# Editing a minibinder against tetratricopeptide repeat protein 28

A tryptophan, with its broad aromatic ring, is the most distinctive residue of this site on tetratricopeptide repeat protein 28 from Osteoglossocephalai. Our binder has 90 residues and meets the mostly helical site with two helices of its own. Nothing here is measured: every structure and outcome is a computed prediction.

Target sequence: MKLDKSPFVVVSVIGQELLTASHQGASVVVLEAALKIGTCSLKLRGSVFSALSSAYWSLGNTEKSISYMQQDLEVAKTLGEQELDTCE

Starting binder: SSSRTIPKARLLAGLLRRIIARLEDDDVSDDEIERNRSQLKKLVELFVDILGDEYFSEDEADDILDDIDNMSKDELIDLAEELADAAEAV

The predicted pose of the binder on its target:
Amino acid sequence: MKLDKSPFVVVSVIGQELLTASHQGASVVVLEAALKIGTCSLKLRGSVFSALSSAYWSLGNTEKSISYMQQDLEVAKTLGEQELDTCE
Amino acid sequence: SSSRTIPKARLLAGLLRRIIARLEDDDVSDDEIERNRSQLKKLVELFVDILGDEYFSEDEADDILDDIDNMSKDELIDLAEELADAAEAV
Repeated sequence: MKLDKSPFVVVSVIGQELLTASHQGASVVVLEAALKIGTCSLKLRGSVFSALSSAYWSLGNTEKSISYMQQDLEVAKTLGEQELDTCE
Repeated sequence: SSSRTIPKARLLAGLLRRIIARLEDDDVSDDEIERNRSQLKKLVELFVDILGDEYFSEDEADDILDDIDNMSKDELIDLAEELADAAEAV
């Protein structure tokens, strides 16, 4: 069923909605809680890193914004390596 | 592609513009310049990985990273402006 919701998905969706509503402080708390829950999906983890990077940028925390952007990039590299391996 | 690349390019540009603003502050300290130099090096690495060979080869990025260690404040600003302009054009 497409309606199955892991705790990670529920918490990360709430955190991303808070970011869209410009509640950046609450958003980073909720999104970091999602990371502690964890997920087996690299794609979903990357999305949370991307949202955290944007949230910390809005809060003026450049160092954490850069750090989460780096982690999002590492996910993207891993997903790209999986694609290359499949093609070969 | 454009759905994932454009938001990252816009955030990258924003981070670069903050470095520019800090370095352009008349009262910027040497410690603050060094922190922004370190952040700019990380942003160059991110720029290459997000935007790929469209703007830099990997060898050109390595050369820029080596050059950053010896750049003046004004040179750091010029580099950050070039990267921000490129990221905004995406």

The tryptophan is the target's W57, and the site also includes the hydrophobic I66, M69 and L73 and the charged D72 and K77. Every edit is to the binder, and each candidate is compared with the running best, initially the starting design.

## L11F

Problem: What is the predicted binding outcome of L11F?

Solution: A large reduction. On binder helix 1, L11 rests against the target's S53, S54, W57 and M69. With phenylalanine, the complex has no reliable placement. The ring may be too bulky for this space.

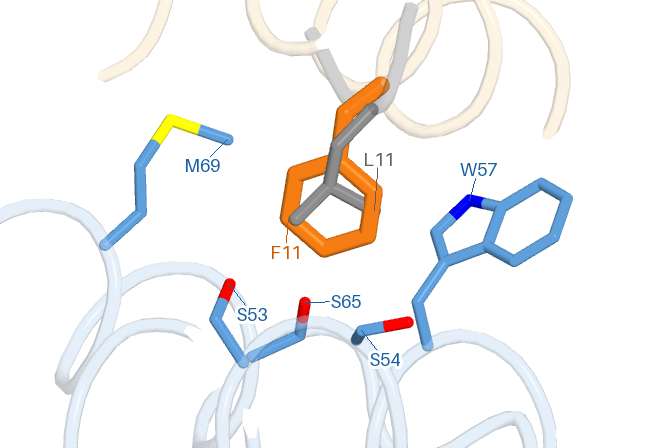
L11F beside target S53, S54, W57 and M69, with the old side chain gray, the new one orange and target residues blue. The close-ups each come from a single predicted structure, whose polar contacts are dashed; a bond that most other predictions lack is treated as absent in the text.

## L46Q

Problem: Is the L46Q variant predicted to lose affinity?

Solution: Yes, a great deal. L46, on helix 2, lies against the target's M69, Q70 and L73, while the glutamine variant cannot be docked with confidence. A polar amide probably suits this largely greasy patch poorly.

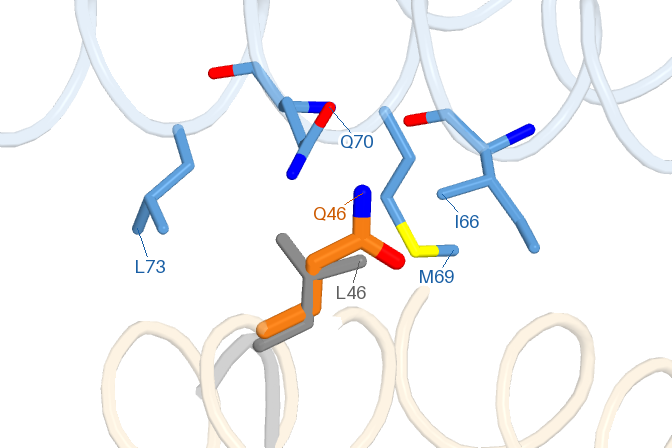
L46Q, laid onto the earlier design's pose, near target M69, Q70 and L73.

## L15Q/D49E

Problem: How does L15Q/D49E change modelled binding?

Solution: It erodes binding severely. L15 on helix 1 touches the target's W57, T62, I66 and M69, and D49 on helix 2 forms a salt bridge with its K77. The variant's pose is uncertain. Lost hydrophobic packing is a plausible cause, since glutamate keeps the charge, but the edits cannot be separated.

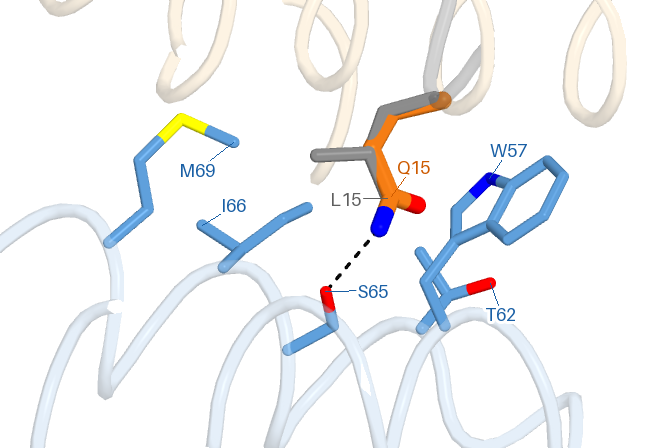
L15Q among target W57, T62, I66 and M69.

## L11V

Problem: What happens to predicted binding with L11V?

Solution: It declines. Valine keeps contact with the target's M69 but loses S53, S54 and W57. Though still hydrophobic, it appears too short to span the space leucine fills. The starting design remains the running best.

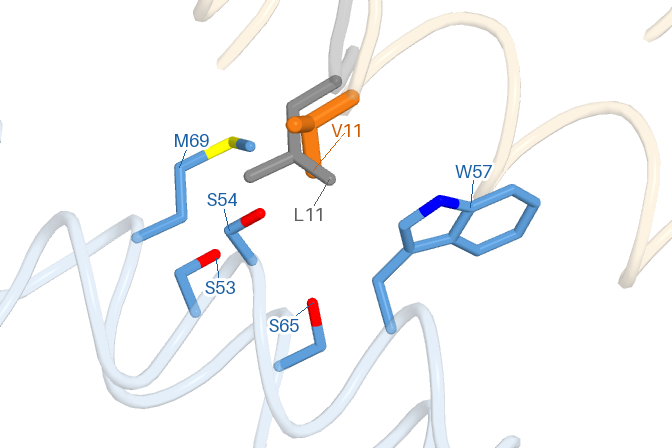
L11V with target S53, S54, W57 and M69.

## R22Q

Problem: Does R22Q cost the binder predicted affinity?

Solution: No, it gains affinity. R22, on helix 1, touches and hydrogen-bonds to the target's T62. Glutamine makes no lasting target contact, and the binder's L15 also loses M69. These losses do not explain the gain, but they suggest the arginine's bond is dispensable. R22Q is carried forward.

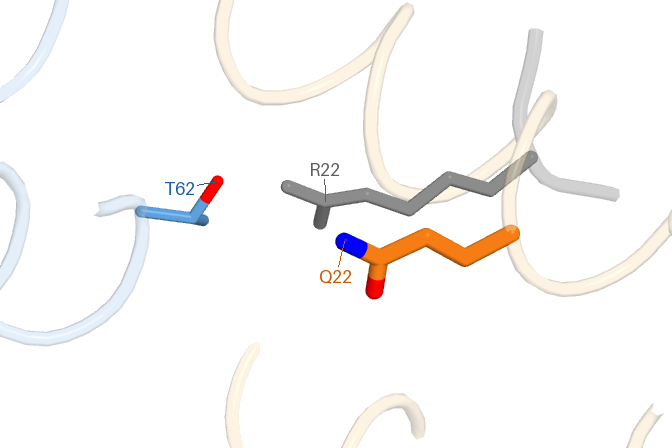
R22Q near target T62.

## R18W

Problem: What does R18W do to computed binding?

Solution: It weakens it sharply. R18, on helix 1, lies against the target's W57 and hydrogen-bonds to that residue's backbone. Tryptophan yields no dependable pose. Its rigid rings probably cannot reproduce the combination of a flexible stem and a hydrogen-bonding tip.

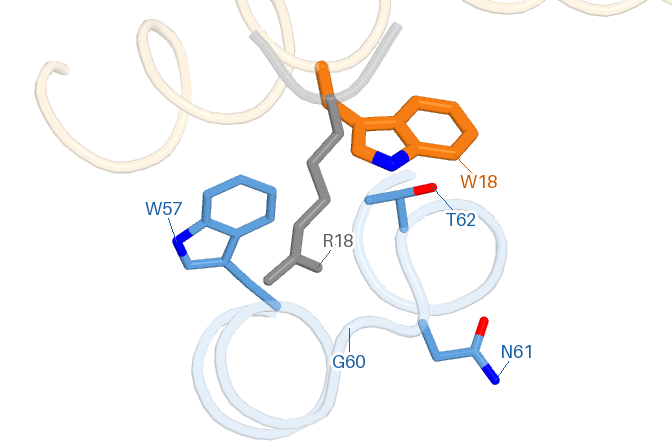
R18W beside target W57, G60, N61 and T62.

## R18Y

Problem: What is the expected binding outcome of R18Y?

Solution: A large reduction. Arginine's packing and backbone bond at the target's W57 again give way to an uncertain complex. Tyrosine can donate a hydrogen bond, but its ring may hold the hydroxyl in an unsuitable place.

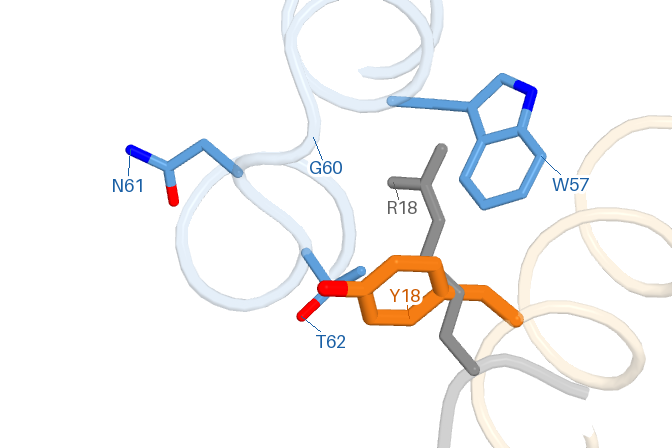
R18Y near target W57, G60, N61 and T62.

## G14S/L46I

Problem: Does the G14S/L46I variant lose affinity in the model?

Solution: No, it gains affinity. On helix 1, G14 only grazes the target's W57, whereas serine packs against it. On helix 2, isoleucine keeps leucine's contacts with M69, Q70 and L73. Elsewhere, binder K8 loses target L73 and binder L15 loses target T62.

Replacing glycine may add surface and steady the helix, but neither edit can be credited alone. Both join the running best.

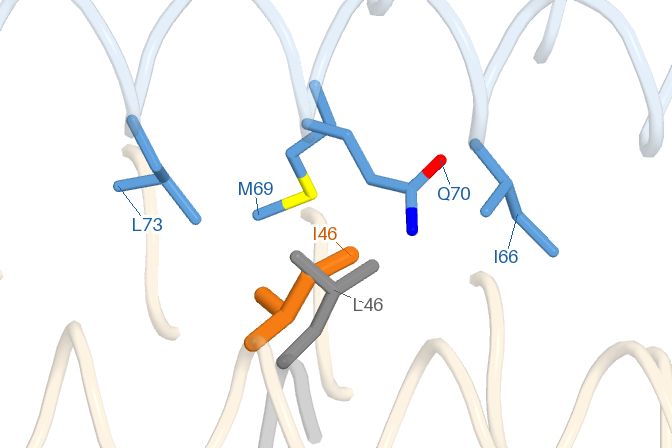
L46I against target M69, Q70 and L73.

## R18L

Problem: How does R18L change predicted binding?

Solution: It erodes binding. Leucine merely brushes the target's W57 and T62, giving up arginine's packing and backbone bond. It is shorter and has no polar tip, so hydrophobicity alone seems insufficient here.

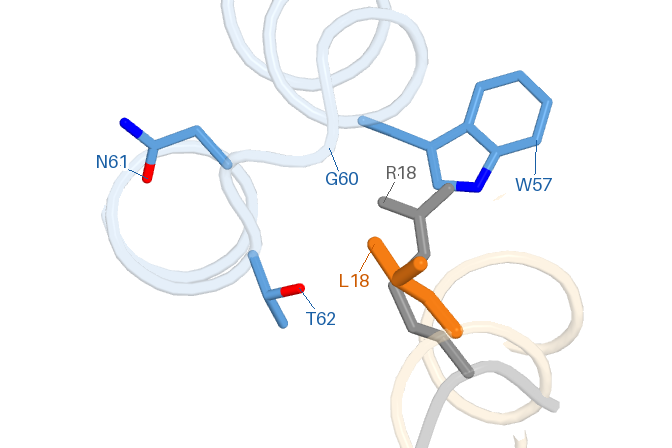
R18L facing target W57 and T62.

## S14K

Problem: What is the modelled binding outcome of S14K?

Solution: An improvement. Serine and lysine both pack against the target's W57, so the contacts alone do not explain it. Lysine's long stem may cover more of the ring, and it generally favors helices more than serine does. K14 is carried forward.

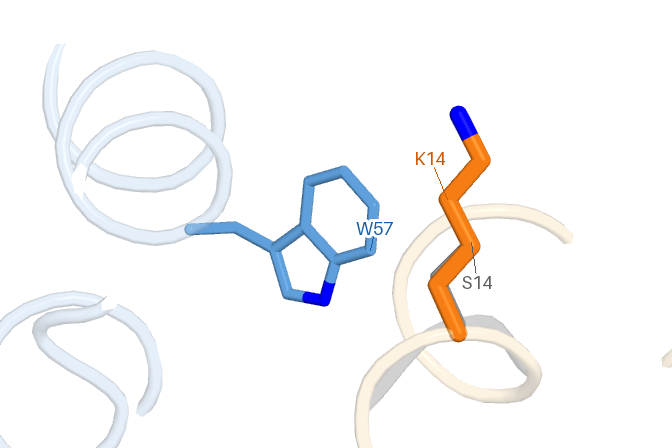
S14K alongside target W57.

## R18Y with K14 in place

Problem: Is R18Y expected to lose affinity on the updated running best?

Solution: Yes, affinity is lost. Here R18 hydrogen-bonds to the target's T62 as well as to the W57 backbone. Tyrosine packs against both residues, and binder L15 regains T62, but the hydrogen bonds vanish. The added packing apparently cannot replace them.

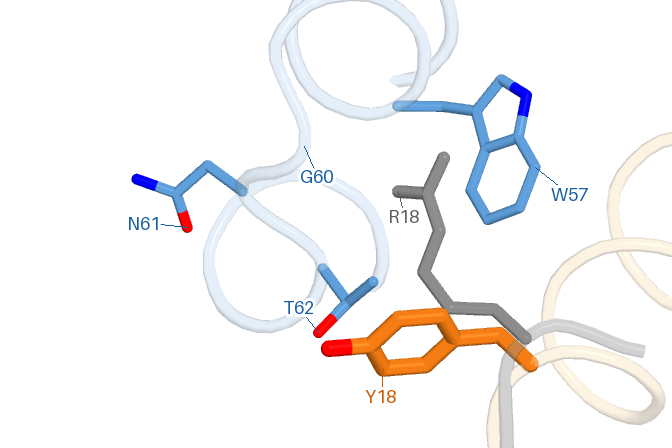
R18Y with target W57 and T62.

## L11Q/L15F

Problem: How does L11Q/L15F affect computed binding?

Solution: It erodes binding badly. Glutamine at 11 keeps the target's M69 but loses S53 and W57. Phenylalanine at 15 adds T62, S65 and M69 to leucine's W57 and I66, while binder R18 loses its bond to the W57 backbone. Either the polar amide or the bulky ring could be responsible, or both.

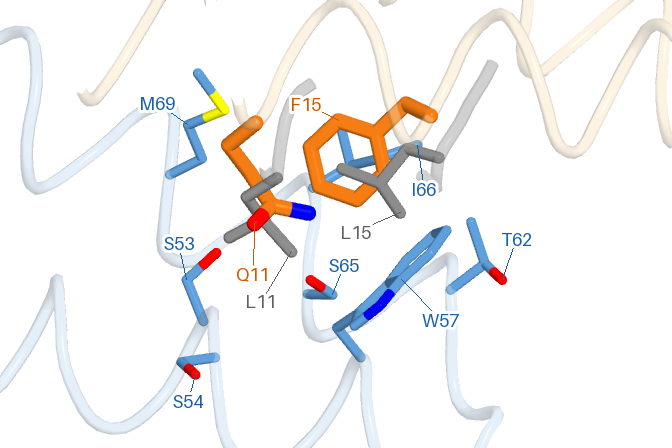
L11Q/L15F among target S53, W57, T62, S65, I66 and M69.

## K8R

Problem: What is the predicted effect of K8R on binding?

Solution: An improvement. At this helix 1 position, arginine keeps lysine's salt bridge with the target's D72 and adds packing against L73. Binder R4 also recovers the D72 salt bridge it has in the starting design. Arginine's broad, flat tip may let it serve the acid and the leucine together. K8R enters the running best.

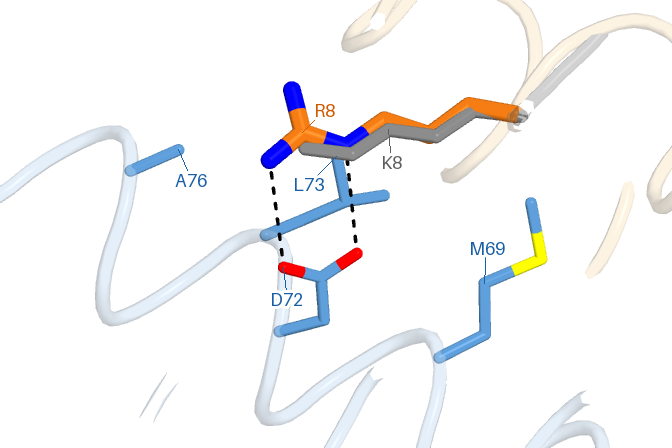
K8R beside target D72 and L73.

## I46Y

Problem: Does the I46Y variant lose predicted affinity?

Solution: Yes, heavily. Tyrosine retains the target's M69, Q70 and L73, reaches I66 and hydrogen-bonds to Q70. These richer contacts do not account for the loss. One possibility is that the ring strains the fit of helix 2.

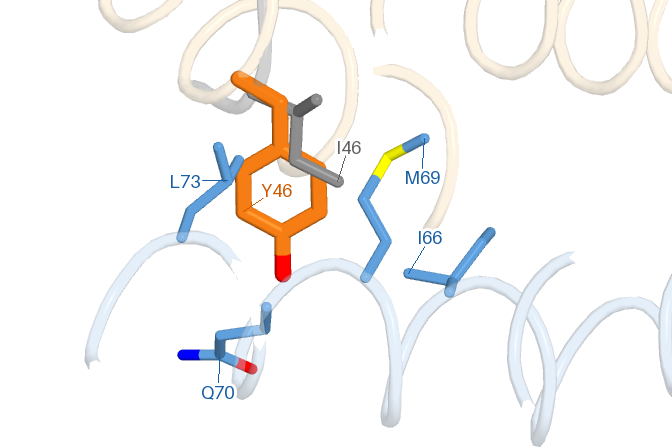
I46Y against target I66, M69, Q70 and L73.

## L11I

Problem: How does L11I change expected binding?

Solution: It weakens it. Isoleucine holds on to the target's S54 and M69 but loses S53 and W57. It matches leucine in size but, like valine, branches next to the backbone, which suggests that shape matters here.

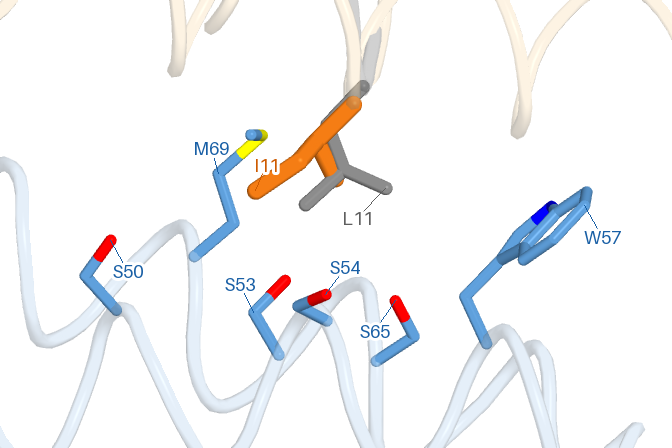
L11I with target S53, S54, W57 and M69.

## I46W

Problem: What is the computed binding outcome of I46W?

Solution: A large reduction. Isoleucine sits against the target's M69, Q70 and L73, whereas tryptophan leaves the binder without a trustworthy pose. Together with tyrosine, this points to limited room for rings.

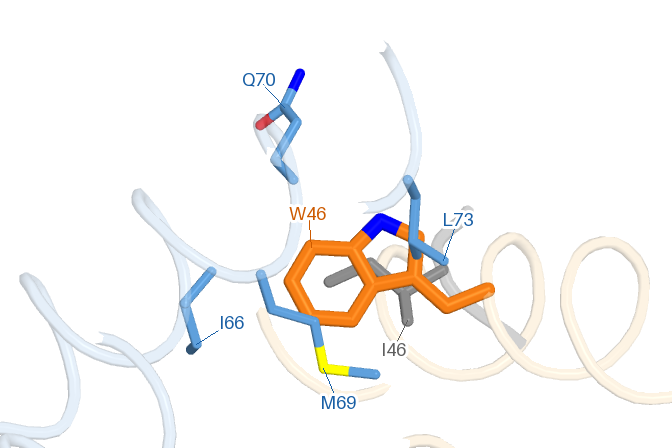
I46W near target M69, Q70 and L73.

## The resulting design

The overall best carries K8R/G14K/R22Q/L46I. It is predicted to bind far better than the starting design, with a confidently modelled interface.

Final binder: SSSRTIPRARLLAKLLRRIIAQLEDDDVSDDEIERNRSQLKKLVEIFVDILGDEYFSEDEADDILDDIDNMSKDELIDLAEELADAAEAV

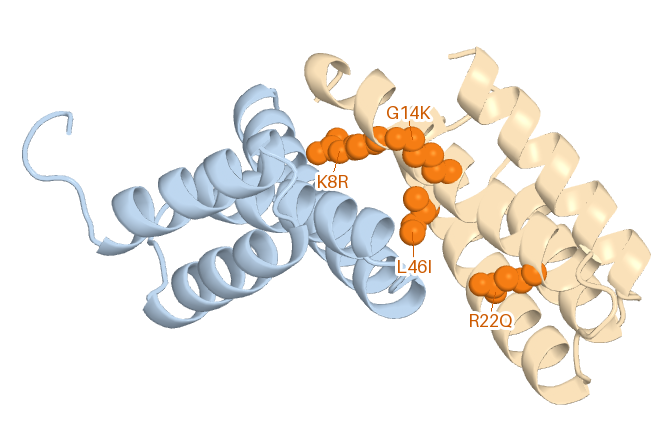
The whole final complex, with the target pale blue, the binder pale orange and side chains that differ from the start as orange spheres.

## What this target wants

Around the target's W57, the predictions favor leucine at binder position 11, lysine at 14 and arginine at 18. L11 spans S53, S54, W57 and M69, K14 lies against the ring, and R18 adds a backbone hydrogen bond. Binder L15 bridges W57 and I66, though its replacements appear only in paired edits. At 22, glutamine is favored over arginine despite making no lasting contact.

On helix 2, the predictions favor a medium-sized aliphatic residue at 46, against the target's M69, Q70 and L73. Binder Q39, K42 and L43 cover I66, and I50 touches L73, though none of these is varied. Complementary charges complete the modelled interface: binder R4 and R8 pair with target D72, and binder D49 with target K77.

The predictions argue against aromatic rings at 11, 18 and 46, valine or isoleucine at 11, leucine at 18 and glutamine at 46. Side chains that fit the site's shape fare better than those that simply touch more of it.